Q: The target is the replicative helicase inhibitor G39P N-terminal domain-containing protein from Phascolarctobacterium, possibly just one domain of it: MERPYVFMQRALVTFKAAGLHSPLAGPSQEEFWLQLWVERYGALEASLFTGCVKKLAGERYFPRLHDMDEAVQDAQKRLLLARRRTQEHRADCHEPDLFDQANSKRRVRELIEHLEKKFTLAAGQ

The starting binder is a nanobody, numbered sequentially along its chain: EVKLVESGGGLVQPGGSLRLSCAASGSISSFGLMGWYRQTPGKQRDLVADILSSGSTNYGDSVKGRFTISRDNTKNTVYLQMNSLKPEDTAVYYCYGMDEDVREYWGQGTQVTVSS

Computed backbone of the complex, before any changes:
């Protein structure tokens, strides 16, 4: 589809504009990179993809596949945890908790704040 | 460790032909992009031709119609058939590869000299 290619072209521009040193010296290297990223990430939801690109643009080096794979997995895991907490909060109030509750509450709040930032970067959640 | 090894360079008369080969040695799964660059003294490396694993090719303007790039994906080998050679084609020719982690690999270079 035309849209995944446009998102990958925008990602490449974003990394270059952030000052990351591109290993892609010419049109054929860029075409190979675009094809590779479409194949690997083209099915991702657009807001999740864009959030990962913005995160990686803040790093020191032009991302490799591993860097993007890790960012995608991390973003997907955070969305899953947010959905589970919403469901568990509604459905069941009987769950025992024997952890240090002050530390657990702080960590939960930090996670929610992080995920809310990711949701505000995403369109069409 | 991955190395690109060129062969087939040498001295040839104008109008003649040469075939360059480049094989990857070492432990490697595949190159998604392979190709050839050339360099003359005092100038930057110029694209001669490249080819994706899909078979899609790209050529520098000065070699279109005279040079043909091809590859054997099962051997990780790229070939450059050079026909109708001109003195201007005299250069060191470098094999090039890019893997799926976007790492670049360069051969040591092979001299091609086109002279009477």
């Amino acid at each position: 589809m035309e849209r995944p290619y446009v998102f990958m072209q925008r990602a490449l521009v974003t990394f270059k504009a952030a000052g990351l040193h591109s290993p892609l010296a010419g049109p054929s290297q860029e075409e190979f990179w675009l094809q590779l990223w479409v194949e690997r990430y083209g099915a991702l939801e657009a807001s999740l993809f864009t959030g990962c690109v913005k995160k990686l643009a803040g790093e020191r080096y032009f991302p490799r596949l591993h860097d993007m794979d890790e960012a995608v997995q991390d973003a997907q895991k955070r969305l899953l945890l947010a959905r589970r907490r919403t469901q568990e909060h509604r459905a069941d109030c009987h769950e025992p908790d024997l952890f240090d509750q002050a530390n657990s509450k702080r960590r939960v709040r930090e996670l929610i704040e992080h995920l809310e930032k990711k949701f505000t970067l995403a369109a069409g959640q | 460790e991955v190395k690109l090894v060129e062969s087939g360079g040498g001295l040839v008369q104008p109008g003649g032909s040469l075939r360059l080969s480049c094989a990857a040695s070492g432990s490697i799964s595949s190159f998604g992009l392979m190709g050839w660059y050339r360099q003359t003294p005092g100038k930057q490396r110029d694209l001669v031709a490249d080819i994706l694993s899909s078979g899609s090719t790209n050529y520098g303007d000065s070699v279109k119609g005279r040079f043909t790039i091809s590859r054997d994906n099962t051997k990780n080998t790229v070939y450059l058939q050079m026909n109708s050679l001109k003195p201007e084609d005299t250069a060191v020719y470098y094999c090039y590869g890019m893997d799926e982690d976007v790492r670049e690999y360069w051969g040591q270079g092979t001299q091609v000299t086109v002279s009477s």

A: All structures and binding effects here are computed rather than measured, so they may be mistaken.

Q: The first candidate is D101P, in the binder's CDR3, where Asp101 only grazes the target's Arg64 and Leu65. What happens?

A: Predicted binding is reduced, and the candidate has no reliable placement on the target. Proline removes a negative charge near Arg64 and constrains the backbone, and either could matter. The starting design remains the incumbent.

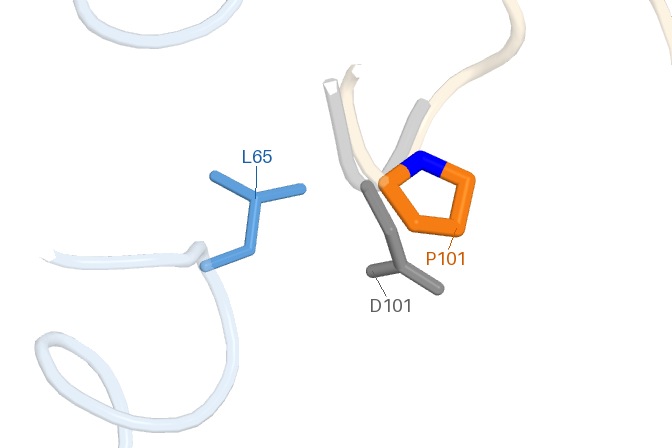
D101P beside the target's Leu65, with the old side chain in gray, the new one in orange and target residues in blue. In every panel, a dashed line is a polar contact in that particular model; the discussion ignores those that don't recur across predictions.

Q: What about N58I in CDR2, where Asn58 hydrogen-bonds to the target's Ser28?

A: The modelled interface improves, making this the incumbent. Ile58 rests against Ser28, as does the binder's Asp50 now, while the binder's Leu52 gains contact with the target's Glu31 and Gln35. A snugger fit along this helix seems to outweigh the lost hydrogen bond.

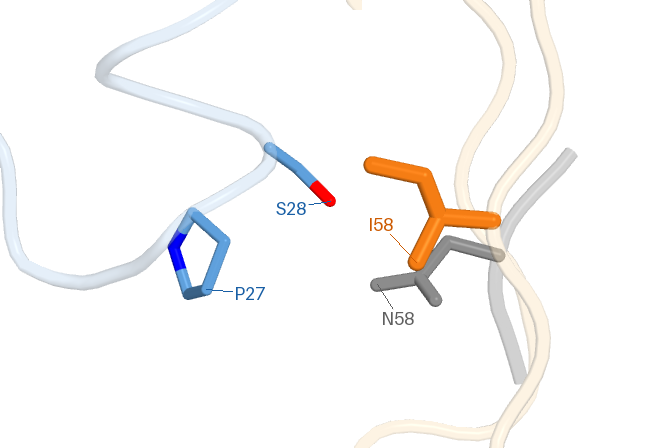
N58I with the target's Pro27 and Ser28.

Q: Tyr96, in CDR3, lies against the target's Gln29 and hydrogen-bonds to it. How does Y96F fare?

A: It is predicted to bind far worse, and no trustworthy arrangement of the complex emerges. Phenylalanine keeps the ring but lacks the hydroxyl, which suggests that the bond to Gln29 is an important anchor.

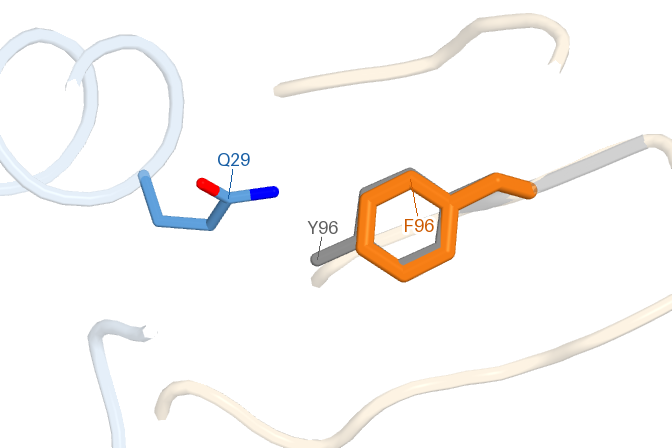
Y96F laid onto the earlier design's pose, with the target's Gln29.

Q: D101V puts a branched, nonpolar side chain in place of the aspartate that skims the target's Arg64 and Leu65. What is the result?

A: Predicted binding is sharply reduced, with the binder's position left uncertain. Valine retains the backbone NH that proline lacks, so the missing aspartate looks like the shared problem.

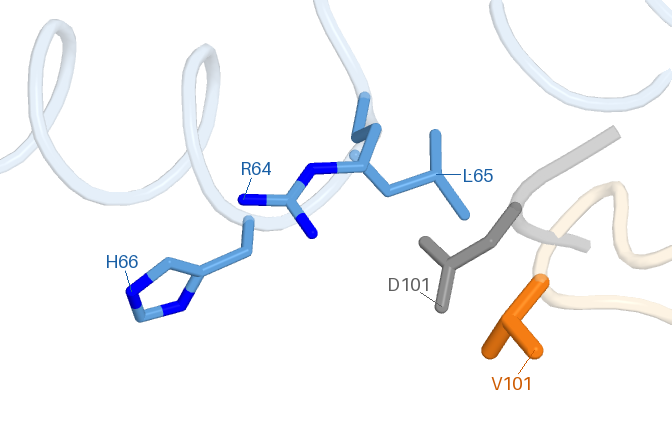
D101V with the target's Arg64, Leu65 and His66.

Q: In CDR2, Ser56 makes only glancing contact with the target's Gln35. What does S56F do?

A: Predicted binding is essentially unchanged, and the incumbent keeps its serine. The new ring leans on the target's Glu31, but covering a charged side chain with a hydrophobic one probably offers little net gain.

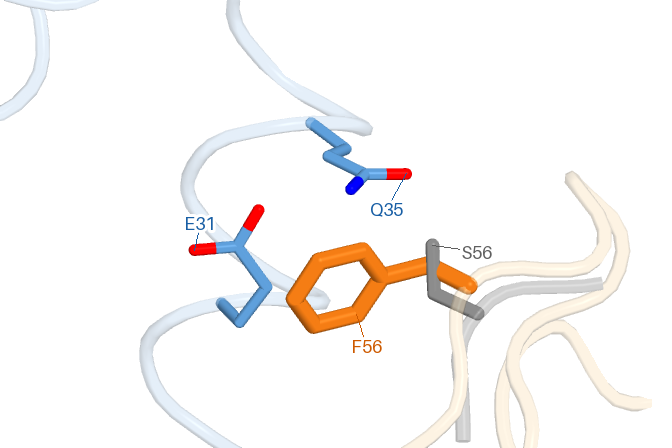
S56F with the target's Glu31 and Gln35.

Q: And D101G, which removes the side chain lightly touching the target's Arg64 and Leu65?

A: The modelled interface deteriorates badly, again without a dependable binding mode. Rigid, branched and flexible replacements all do worse than aspartate. Its sparse contacts do not explain this, though it may shape CDR3 or complement the positive charge of Arg64.

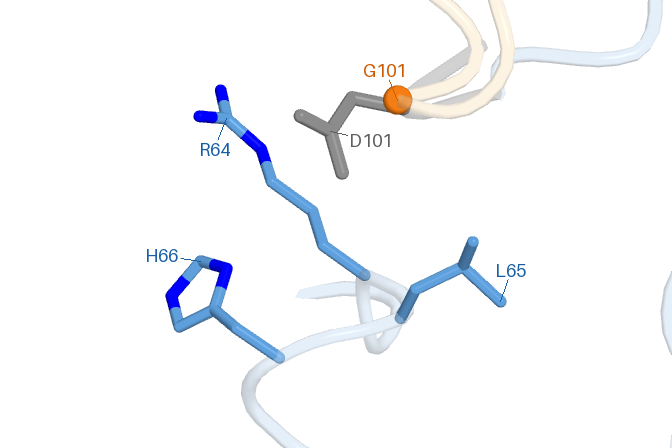
D101G laid onto the earlier design's pose, with the target's Arg64, Leu65 and His66.

Q: The incumbent's Ile58 sits against the target's Ser28. What comes of I58S?

A: This candidate is predicted to bind worse, so isoleucine stays. Serine hardly reaches Ser28, and the binder also loses the Asp50 packing on Ser28, the Leu52 contact with Gln35 and a hydrogen bond from Ser54 to Gln35. With both polar residues trailing isoleucine, nonpolar bulk here appears to help seat CDR2.

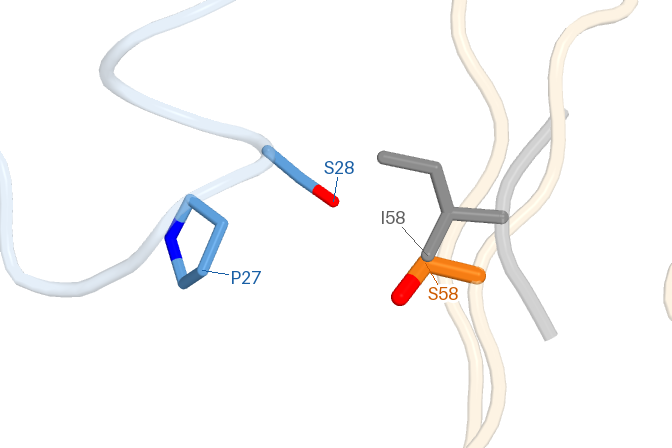
I58S with the target's Pro27 and Ser28.

Q: Phe31, in CDR1, has no lasting contact with the target. Does F31L make a difference?

A: Predicted binding is improved, and the mutation joins N58I in the incumbent. Leu31 makes no persistent contact either, so the contacts leave the gain unexplained. An indirect effect on the shape of CDR1 is possible.

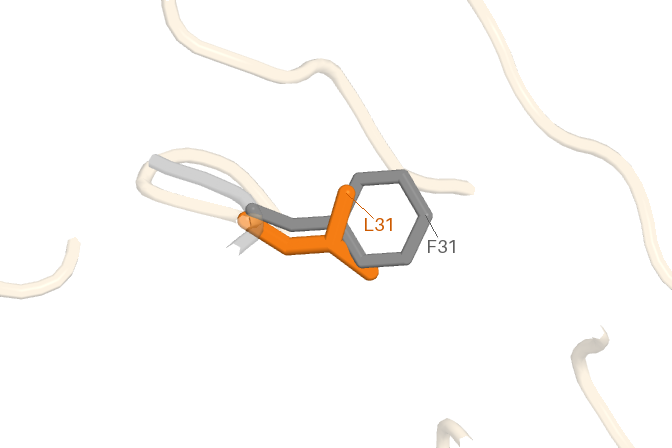
F31L, with no target residue near enough to be drawn.

Q: Val102, in CDR3, nestles against Pro23 and Leu24 in a target loop. How does V102P turn out?

A: It is predicted to bind better and is carried forward. Pro102 keeps those contacts, while the neighbouring Asp101 now presses against the target's Arg64 and forms a backbone-to-backbone hydrogen bond with Leu65. Proline may hold CDR3 in a shape that brings these backbones together.

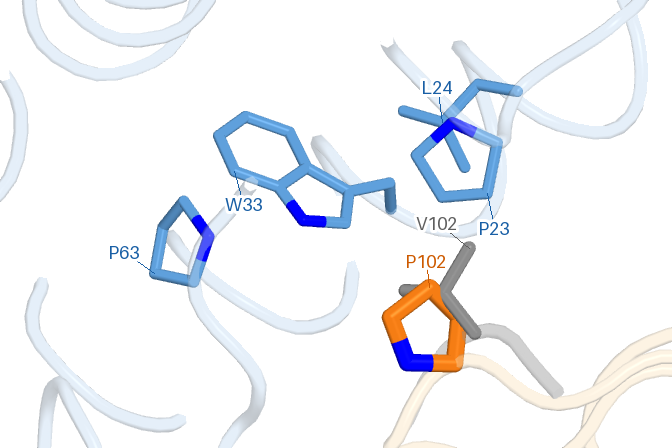
V102P with the target's Pro23, Leu24, Trp33 and Pro63, the old binder laid onto the new pose.

Q: Leu52, in CDR2, lies across the target's Glu31 and Phe32. What follows from L52K?

A: The modelled interface deteriorates greatly, and leucine is kept. Lys52 touches Phe32 but does not pair with Glu31, and the binder's Leu33 and Asp50 lose their packing against Ser28. Asp101 gains a salt bridge to Arg64 and a hydrogen bond to the Leu65 backbone, but these do not compensate. An unpaired charge beside an aromatic ring is probably a poor substitute for leucine's hydrophobic surface.

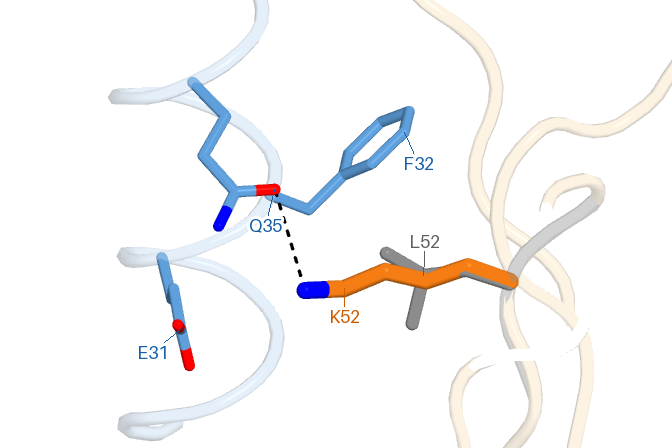
L52K with the target's Glu31, Phe32 and Gln35, the old binder laid onto the new pose.

Q: Glu100, in CDR3, rests on the target's Leu36 and Leu65. What about E100W?

A: Predicted binding is much reduced, so glutamate remains. Tryptophan meets the same leucines and the Asp101 salt bridge to Arg64 appears, but the binder's Leu52 loses Glu31 and its Pro102 loses Pro23. The large ring may push the binder out of position, even though its immediate neighbours are hydrophobic.

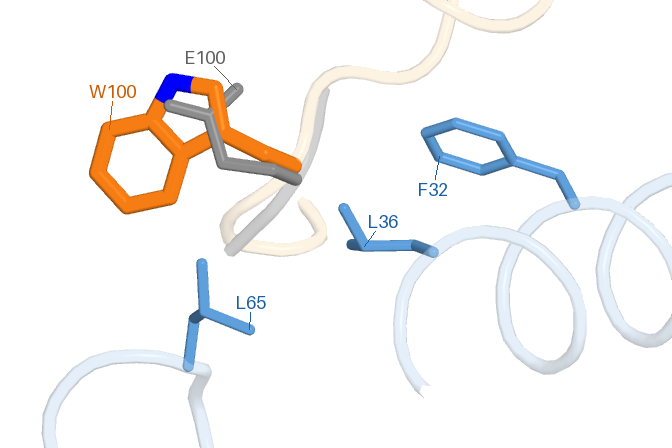
E100W with the target's Phe32, Leu36 and Leu65.

Q: P102L replaces the proline that contacts the target's Pro23 and Leu24. How does it compare?

A: The modelled interface improves, and this candidate becomes the incumbent. Leu102 keeps Pro23 and Leu24 and extends to Trp33, Phe62 and Arg64, while the binder's Ser56 gains a hydrogen bond to Gln35. Asp101 gives up its packing on Arg64 and its backbone bond with Leu65. Filling this largely hydrophobic pocket seems to be worth more than the contacts that came with proline.

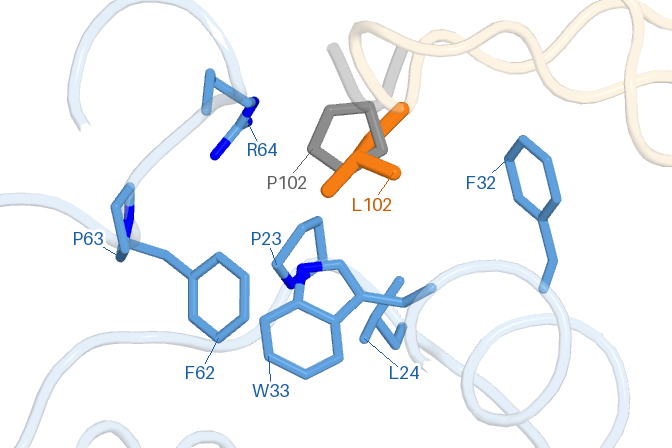
P102L with the target's Pro23, Leu24, Phe32, Trp33, Phe62, Pro63 and Arg64.

Q: Glu104, in CDR3, just brushes the target's Gln29. What is the effect of E104S?

A: Predicted binding stays about the same, and the mutation is not adopted. Ser104 has no regular contact with the target, which suggests that the glutamate's light touch contributes little.

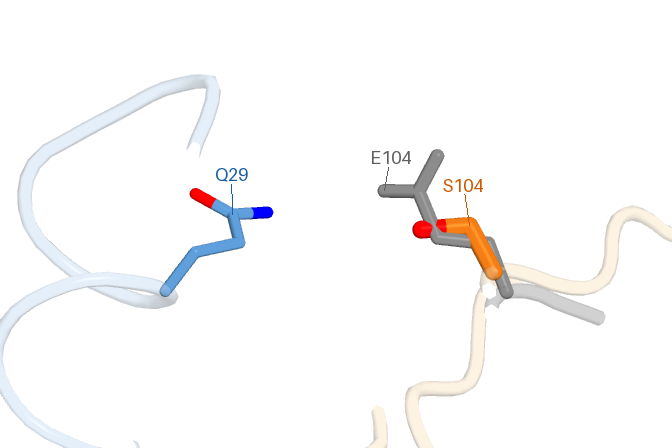
E104S with the target's Gln29.

Q: Y96F comes up again, now in an incumbent carrying F31L and Leu102 as well as N58I. Tyr96 still hydrogen-bonds to the target's Gln29. What happens in this setting?

A: It is predicted to bind worse, though by less than before, and tyrosine stays. Phe96 lies against Gln29 without bonding to it. The hydrogen bond from the binder's framework Tyr37 to Gln29 also disappears, as does the Leu33 contact with Ser28. The Tyr96 hydroxyl may therefore position Gln29 for Tyr37, and the intervening mutations may cushion its loss.

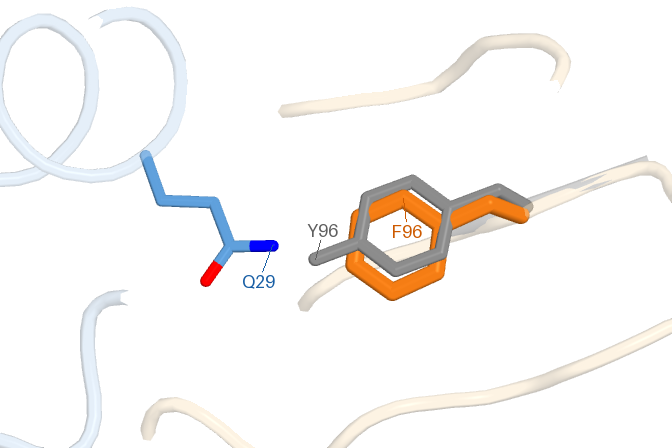
Y96F with the target's Gln29.

Q: Leu102 touches the target's Pro23, Leu24, Trp33, Phe62 and Arg64. What does L102I give?

A: Predicted binding is reduced, leaving leucine in place. Ile102 keeps Pro23, Leu24 and Trp33 and picks up Phe32, but misses Phe62 and Arg64. The two side chains are the same size, so shape is the likely cause: isoleucine, like valine, branches near the backbone, whereas leucine carries its bulk farther out.

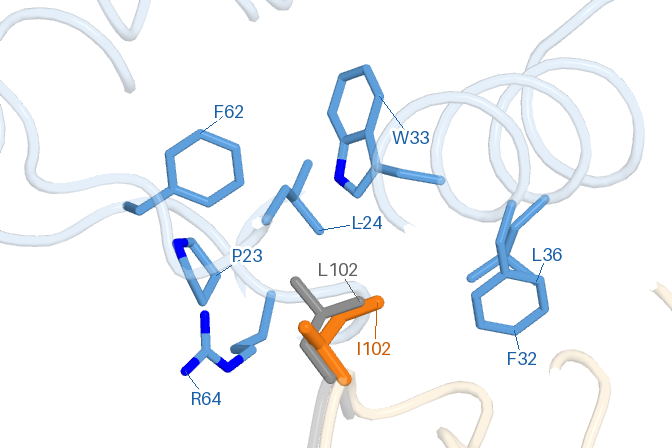
L102I with the target's Pro23, Leu24, Phe32, Trp33, Leu36, Phe62 and Arg64.

Q: Met98, in CDR3, fits against the target's Gln29 and Phe32. How does M98N do?

A: The candidate is predicted to bind much worse, has no convincing placement and is dropped. A short, polar asparagine probably cannot replace the flexible, nonpolar surface that methionine offers to Phe32.

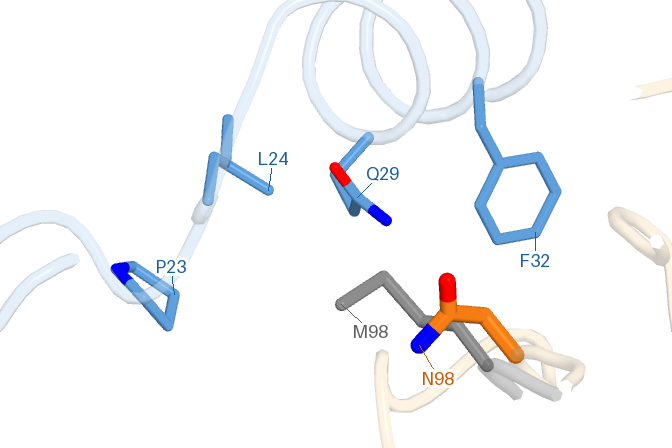
M98N with the target's Pro23, Leu24, Gln29 and Phe32.

Q: Gly32, in the binder's CDR1, comes just within reach of the target's Phe32. What about G32L?

A: The modelled interface deteriorates severely, with no well-defined complex, so glycine is retained. There may be no room for a side chain here, or the loop may need a backbone bend that glycine adopts most easily.

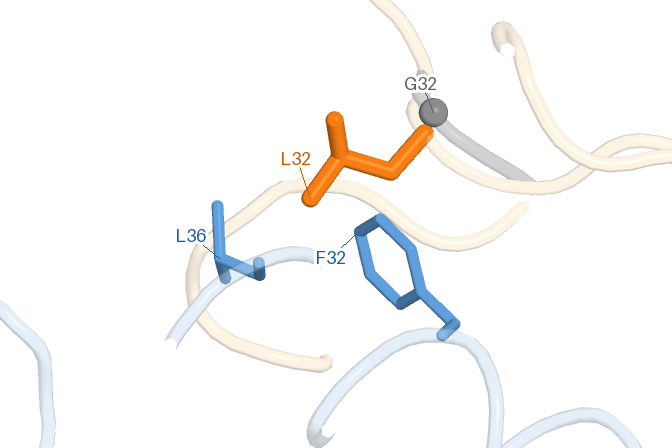
G32L laid onto the earlier design's pose, with the target's Phe32 and Leu36.

Q: Which design is best overall?

A: The incumbent with F31L, N58I and V102L, the last reached by way of proline. It is predicted to bind far better than the start, and its interface is modelled with confidence.

Its sequence is: EVKLVESGGGLVQPGGSLRLSCAASGSISSLGLMGWYRQTPGKQRDLVADILSSGSTIYGDSVKGRFTISRDNTKNTVYLQMNSLKPEDTAVYYCYGMDEDLREYWGQGTQVTVSS

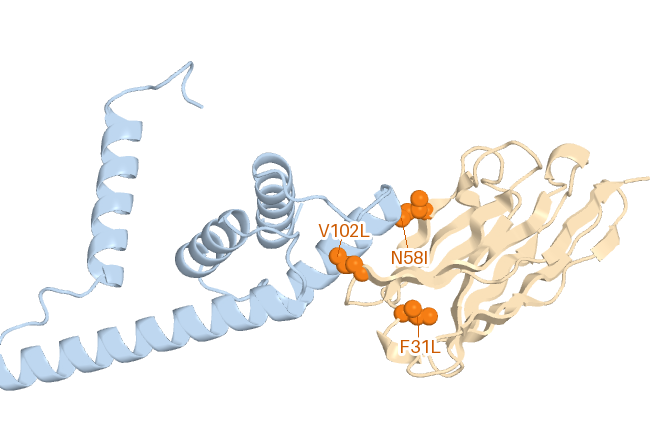
The whole final complex, with the target in pale blue, the binder in pale orange and the side chains that differ from the start as orange spheres.

Q: What does this target want from a binder?

A: The predictions favor a close fit along the target helix running from Ser28 to Leu36, with hydrogen bonds at specific points. Gln29 takes them from the binder's Tyr37 and Tyr96, Ser28 from Asp50, and Gln35 from Ser54 and Ser56. Around these, medium-sized nonpolar side chains are preferred: the binder's Leu33, Leu52 and Met98 cover the target's Phe32, and Ile58 rests on Ser28. The pocket formed by the target's Pro23, Leu24, Trp33, Phe62 and Arg64 is best served, among the residues tried, by leucine at binder position 102.

The predictions also favor keeping the binder's Gly32 and Asp101 despite their modest contacts, and choosing leucine over phenylalanine at position 31. Positions 56 and 104 tolerate the changes tried without benefiting. They weigh against removing the Tyr96 hydroxyl, placing lysine at 52 or asparagine at 98, shrinking Ile58 to serine, and adding bulk at 32 or 100.